The target is a haloalkane dehalogenase 2 family protein from Actinomycetes.

Target sequence: MRGIVLGNTWFWPADDFAPKLFSRVMSSPPMQYAILRHNFFVERLIPAGTEHRPSDAVMEHYRAVQPSPDARKGVAEMPKQILAAHPLLARLAREVPAKLGAKPALFVWGMKDFAFRQGPTLPRMRAAFPDHVLVELPTAKHFIQEDAPDRIAAAIVERFG

Starting minibinder: NRRILRRARRLIRATEDKLKYDDEHRNPDDNLTYIYYDRAFALGTLAEYLKLLIELFEKEGDKDAVKEAKDYLNEVKELWKKYVLPFSP

Every structure and effect described here comes from computational prediction, and none has been confirmed by experiment.

In the first round, binding to the target, given p.Leu11Val/p.Phe41Leu/p.Tyr49His, is predicted to drop sharply. In the starting binder, Leu11 rests on target Leu21 and Arg24, Phe41 sits among target Ala18, Pro19, Phe22, Phe114 and Ala115, and Tyr49 covers the target's Val25, Ser28, Pro30 and Met31. All three side chains shrink, plausibly loosening the fit, but the variant cannot be placed reliably, so its contacts are unknown. The starting design remains the incumbent.

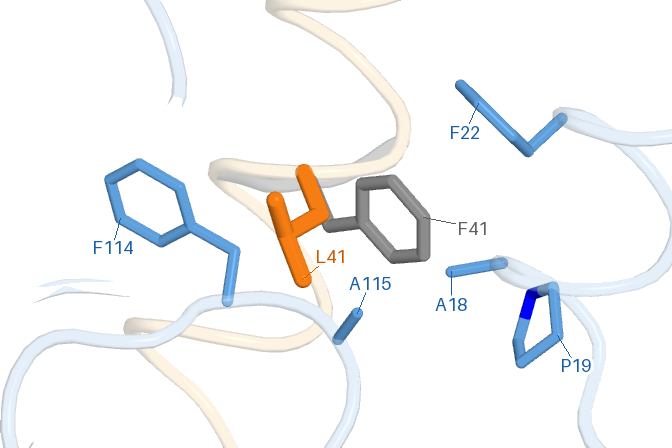
The p.Phe41Leu replacement, overlaid on the earlier pose near target Ala18, Phe22 and Phe114, with the old side chain gray, the new one orange and target residues blue. In every panel, a dashed line is a polar contact in that particular model; the description keeps to bonds found in a majority of the models.

It seems that p.Tyr37Ile/p.Leu52Phe/p.Glu55Lys, placed in the incumbent, is unfavorable to predicted binding. Ile37 keeps the tyrosine's contacts with target Phe114 and Arg117 but loses Lys112, while Phe52 extends to target His38. Lys55 turns a salt bridge with target Arg44 into a meeting of like charges, and binder Lys51 also comes near that arginine. Repulsion is a likely cost, despite a new bridge from binder Asp38 to target Arg117.

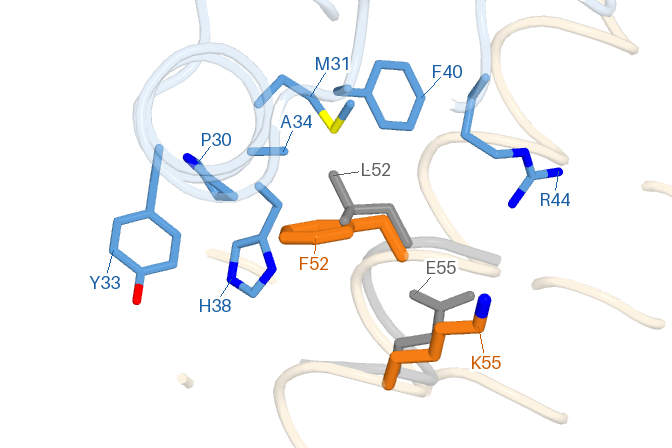
The p.Leu52Phe/p.Glu55Lys replacements beside target Met31, Ala34, His38 and Arg44.

Introducing p.Ala14Glu/p.Asp38Asn increases the binder's predicted affinity, and this variant becomes the incumbent. On the first helix, Ala14 only grazed target Phe17, whereas the longer, acidic Glu14 forms a salt bridge with target Arg24. On the second, Asn38 exchanges a marginal contact with target Ala18 for packing against Gln118, and binder Tyr37 gains a hydrogen bond to the backbone of target Met111. Either replacement could be responsible.

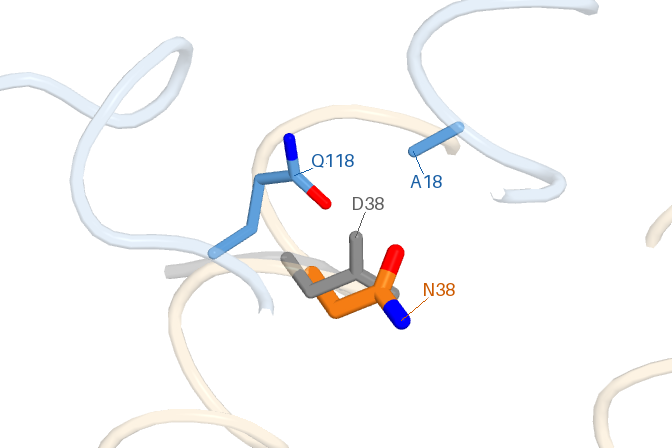
The p.Asp38Asn replacement with target Ala18 and Gln118.

With p.Leu46Tyr/p.Tyr49Leu, predicted binding falls. Leu46 lay against target Leu21, but the bulkier tyrosine merely brushes Val25. Leu49 gives up target Val25 for Pro30 and Met31. The whole pose shifts, and binder Leu11 and Thr15 leave target Leu21 and Phe17. I infer that this hydrophobic surface cares where the bulk sits along the helix.

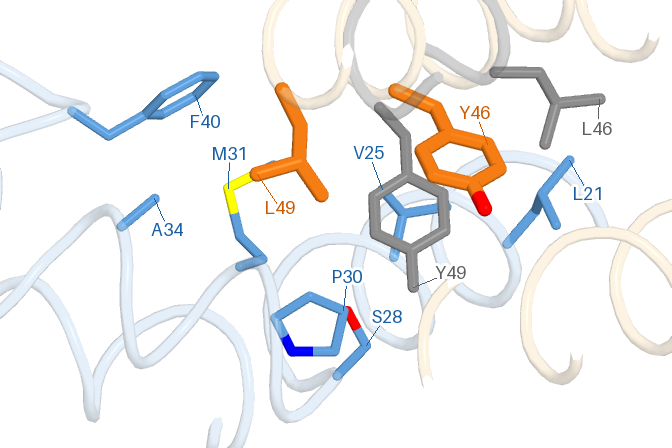
The p.Leu46Tyr/p.Tyr49Leu replacements near target Leu21, Val25, Pro30 and Met31.

Placed in the incumbent, p.Lys18Arg/p.Tyr49Trp appears to work against modelled binding. Arg18 lies on target Phe17 as the lysine did, and Trp49 keeps target Val25 while adding Met31. However, binder Ala42 loses target Phe17 and binder Leu56 loses target Tyr33. The larger ring may disturb how the second helix seats.

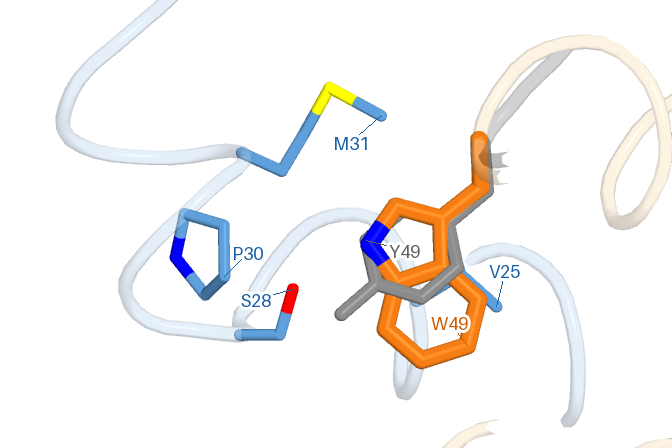
The p.Tyr49Trp replacement beside target Val25, Ser28, Pro30 and Met31.

Introducing p.Leu11Met/p.Lys18Trp/p.Phe41Asn lowers the computed affinity. Met11 and Trp18 retain their respective target partners, Leu21 and Phe17. Asn41 hydrogen-bonds to the backbone of target Phe114 and still packs there, but abandons Ala18, Pro19, Phe22 and Ala115. Binder Tyr37 also loses target Phe114 and its hydrogen bond to Met111. A small amide is probably poor compensation for a ring in such a nonpolar pocket.

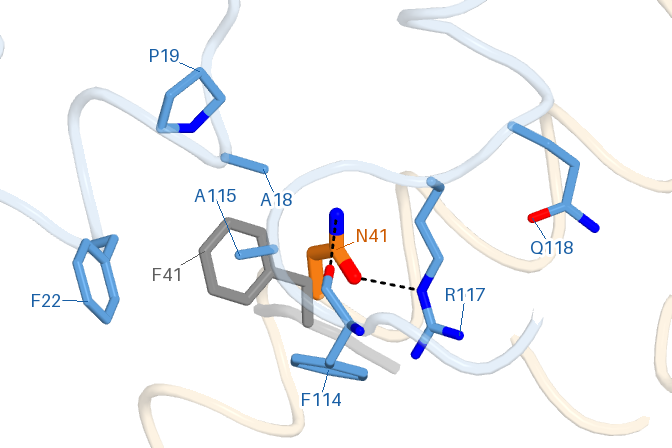
The p.Phe41Asn replacement among target Ala18, Phe22, Phe114 and Ala115.

Binding, given p.Tyr34Asp/p.Leu52Val, is predicted to rise, and both replacements are carried forward. Asp34 keeps the tyrosine's contact with target Gly119 and adds a salt bridge to Arg117. Val52, though smaller than leucine, still meets target Met31, Ala34 and Phe40, and binder Tyr49 now reaches Met31 too. The charge pair or a snugger fit may outweigh binder Tyr37's loss of target Gln118 and the Met111 hydrogen bond.

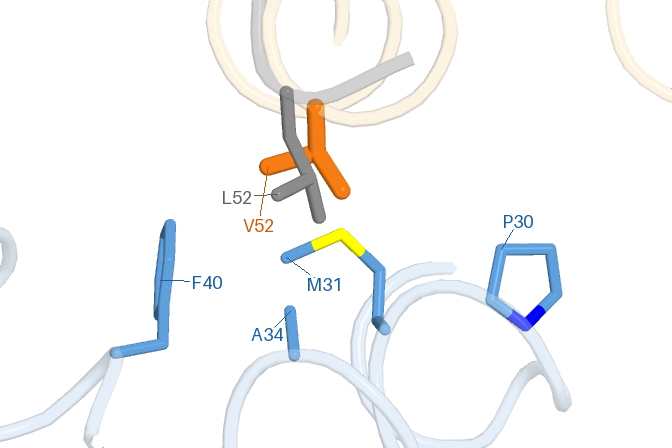
The p.Leu52Val replacement against target Met31, Ala34 and Phe40.

The next pair, p.Thr15Trp/p.Ala42Met, seems unfavorable to predicted binding. Trp15 finds only target Phe17, which threonine already touched. Met42 adds target Leu21 to alanine's Phe17 and Ala18, but binder Leu46 loses Leu21 and binder Phe41 loses target Pro19. The added bulk may simply displace existing packing.

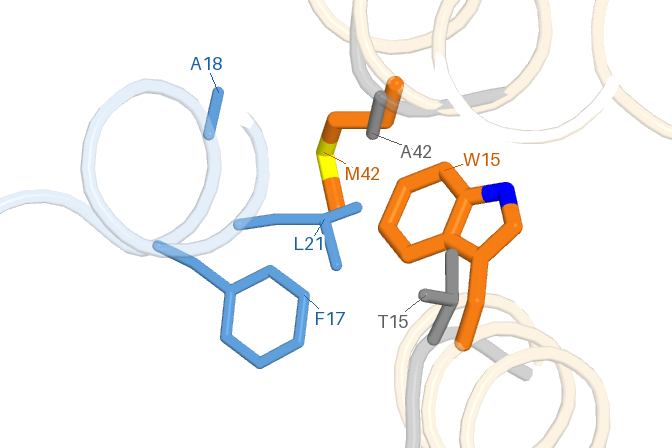
The p.Thr15Trp/p.Ala42Met replacements around target Phe17, Ala18 and Leu21.

Introducing p.Phe41Val/p.Glu48Arg/p.Leu53Tyr greatly decreases the predicted affinity. Val41 holds target Ala18 and Phe114 but no longer reaches Pro19, Phe22 or Ala115. Glu48 had a salt bridge with target Arg44, whereas Arg48 finds no stable partner. Tyr53 stays on target Pro30, like the leucine. An underfilled pocket and a reversed charge probably both contribute.

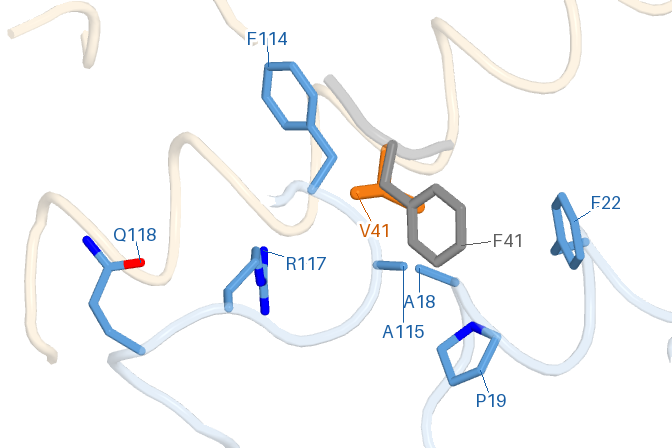
The p.Phe41Val replacement with target Ala18, Pro19, Phe22, Phe114 and Ala115.

Given p.Ile4Lys/p.Lys18Phe, modelled binding stays about level, so the incumbent stands. Lys4 takes over isoleucine's contact with target Pro30, and Phe18 remains on target Phe17. Lysine has a long aliphatic stem, which may be all the nonpolar surface these first-helix positions need.

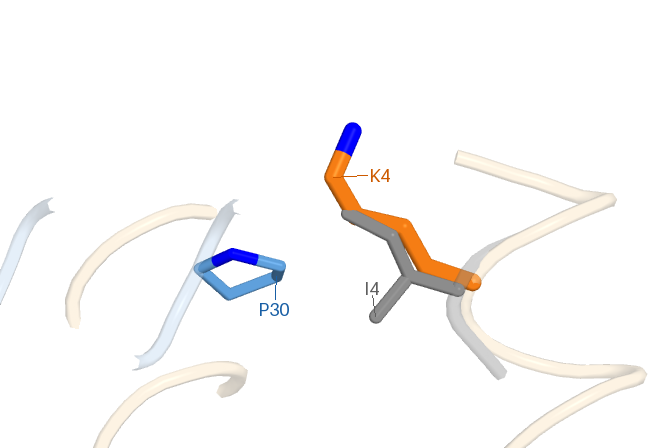
The p.Ile4Lys replacement next to target Pro30.

It seems that p.Thr15Gln/p.Tyr36Trp is inconsequential for predicted binding, and neither is kept. Gln15 rests on target Phe17 as threonine did, while Trp36 packs against target Phe114, which tyrosine only skimmed. Binder Tyr37 gains target Asp113, but binder Ala42 loses target Phe17, so the changes may cancel.

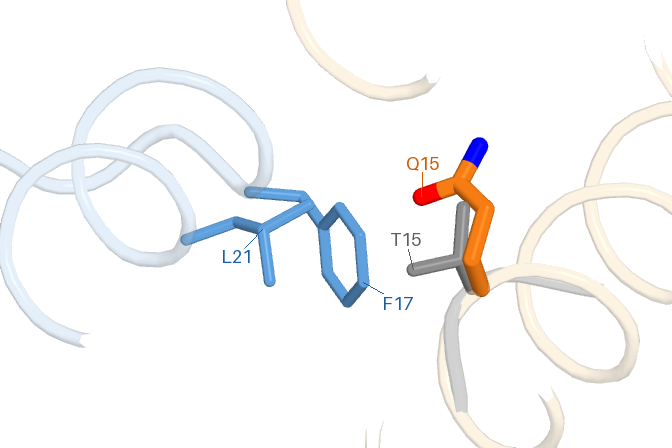
The p.Thr15Gln replacement near target Phe17 and Leu21.

Introducing p.Asn38Ser/p.Ala42Val leaves the computed affinity essentially unchanged, and the incumbent stays. Asn38 by now only grazes target Ala18 and Gln118, whereas Ser38 hydrogen-bonds to Gln118. Val42 extends the alanine's contacts to target Leu21, while binder Phe41 loses target Pro19. Both side chains appear to fit without bringing a net benefit.

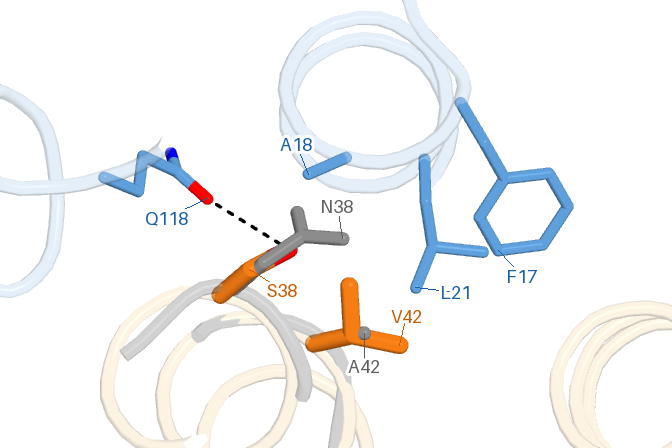
The p.Asn38Ser/p.Ala42Val replacements with target Phe17, Ala18, Leu21 and Gln118.

With p.Tyr37Phe/p.Glu55Met, binding is expected to hold steady, and the incumbent is retained. Phe37 keeps target Lys112, Phe114 and Arg117, suggesting that the ring matters more than the hydroxyl. Met55 trades the salt bridge with target Arg44 for packing on His38. That bridge thus looks replaceable, which hints that any cost of the earlier Lys55 came from its positive charge.

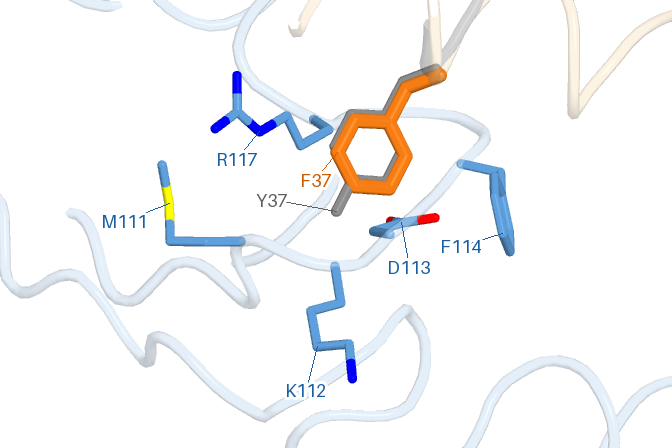
The p.Tyr37Phe replacement against target Lys112, Phe114 and Arg117.

Placed in the incumbent, p.Asn27Lys/p.Ala42Ile/p.Gly44Lys appears to favor modelled binding, and all three are adopted. Binder position 27, in a loop, has no lasting target contact before or after. Ile42 adds target Leu21 to Phe17 and Ala18, and Lys44 packs against target Phe114 where glycine offered no side chain. Replacing glycine may also steady the helix. Methionine and valine at 42 reached Leu21 in rounds that brought no gain, so that contact alone is unlikely to explain the result.

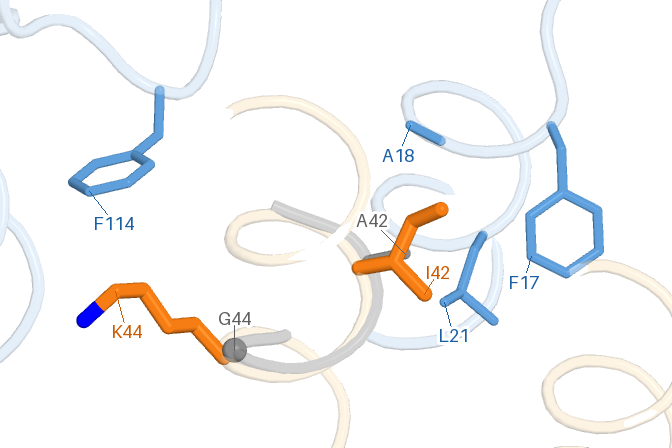
The p.Ala42Ile/p.Gly44Lys replacements beside target Phe17, Ala18, Leu21 and Phe114.

Introducing p.Asn38Trp/p.Val52Ile decreases the predicted affinity severely. In the current incumbent, Asn38 hydrogen-bonds to target Arg117 and packs against it, while Trp38 makes no persistent contact. Binder Asp34, Tyr36 and Tyr37 also lose target Gly119, Phe114 and Asp113, respectively. Ile52 keeps valine's target partners, Met31, Ala34 and Phe40, so I suspect the tryptophan fits poorly against the target loop.

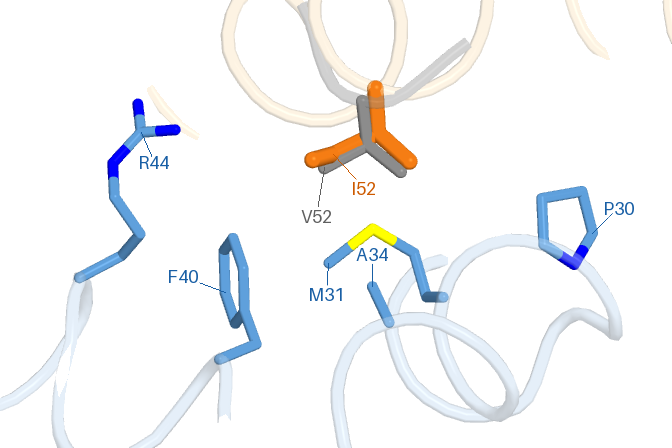
The p.Val52Ile replacement among target Met31, Ala34 and Phe40.

Binding, given p.Lys18Glu/p.Phe41His, is predicted to weaken. Glu18 stays on target Phe17, but His41 retains only target Phe114 and Ala115, letting go of Ala18 and Phe22. The smaller, more polar ring apparently cannot span the pocket from loop to helix as phenylalanine does.

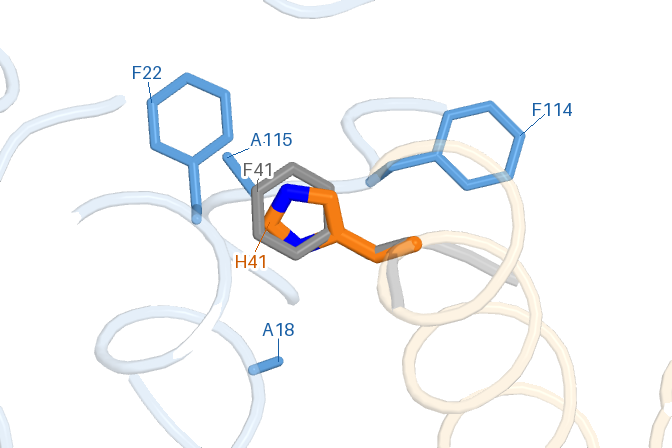
The p.Phe41His replacement with target Ala18, Phe22, Phe114 and Ala115.

It seems that p.Asp34Gln/p.Tyr37Asp is detrimental to computed binding. Asp34 now just packs on target Gly119, and Gln34 adds Pro120. Asp37 forms a salt bridge with target Arg117 and still touches Phe114, but loses Lys112 and Asp113. As with isoleucine here, the missing aromatic surface is a plausible cost, one that the charge pair does not appear to repay.

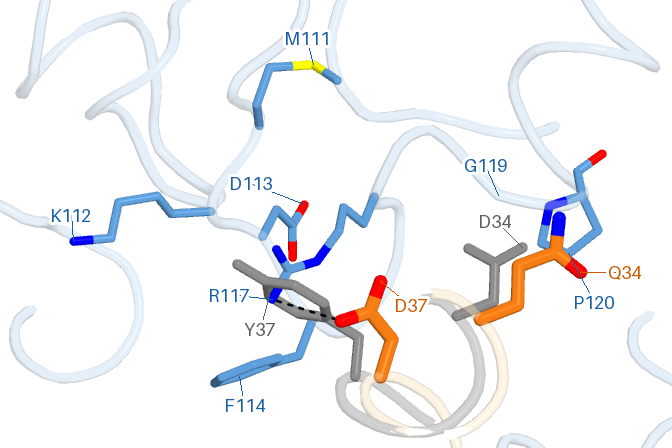
The p.Asp34Gln/p.Tyr37Asp replacements near target Lys112, Phe114, Arg117, Gly119 and Pro120.

The best design overall carries p.Ala14Glu/p.Asn27Lys/p.Tyr34Asp/p.Asp38Asn/p.Ala42Ile/p.Gly44Lys/p.Leu52Val. It is predicted to bind far better than the starting binder, with a confidently modelled interface.

Final sequence: NRRILRRARRLIRETEDKLKYDDEHRKPDDNLTDIYYNRAFILKTLAEYLKVLIELFEKEGDKDAVKEAKDYLNEVKELWKKYVLPFSP

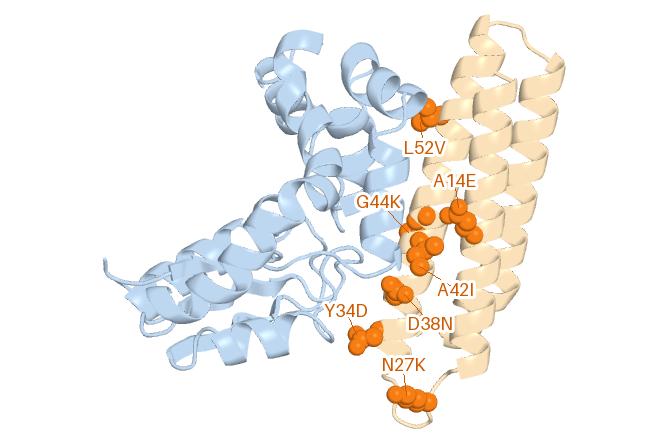
The whole final complex, with the target pale blue, the binder pale orange and side chains that differ from the start as orange spheres.

Since replacements always came in groups, the preferences at single positions are inferences. The predictions favor a binder whose second helix carries the interface, with Phe41 spanning target Ala18, Phe22, Phe114 and Ala115, an aromatic ring at 37 along the target's Lys112–Arg117 loop, and Tyr49 over target Val25 and Met31. Around these they favor aliphatic packing: Ile42 and Leu46 on target Leu21, a compact Val52 against target Met31, Ala34 and Phe40, and the stem of Lys44 on target Phe114.

The target's arginines appear to suit acidic or polar partners, with binder Glu14 facing Arg24, Glu48 facing Arg44, and Asp34 and Asn38 near Arg117. Binder positions 4, 15, 18 and 36 allow some variation, as does 55 with acidic or neutral side chains. The predictions argue against smaller or polar residues at 41, losing the ring at 37, replacing Tyr49, a bulky aromatic at 38 or 46, and positive charge at 48 or 55.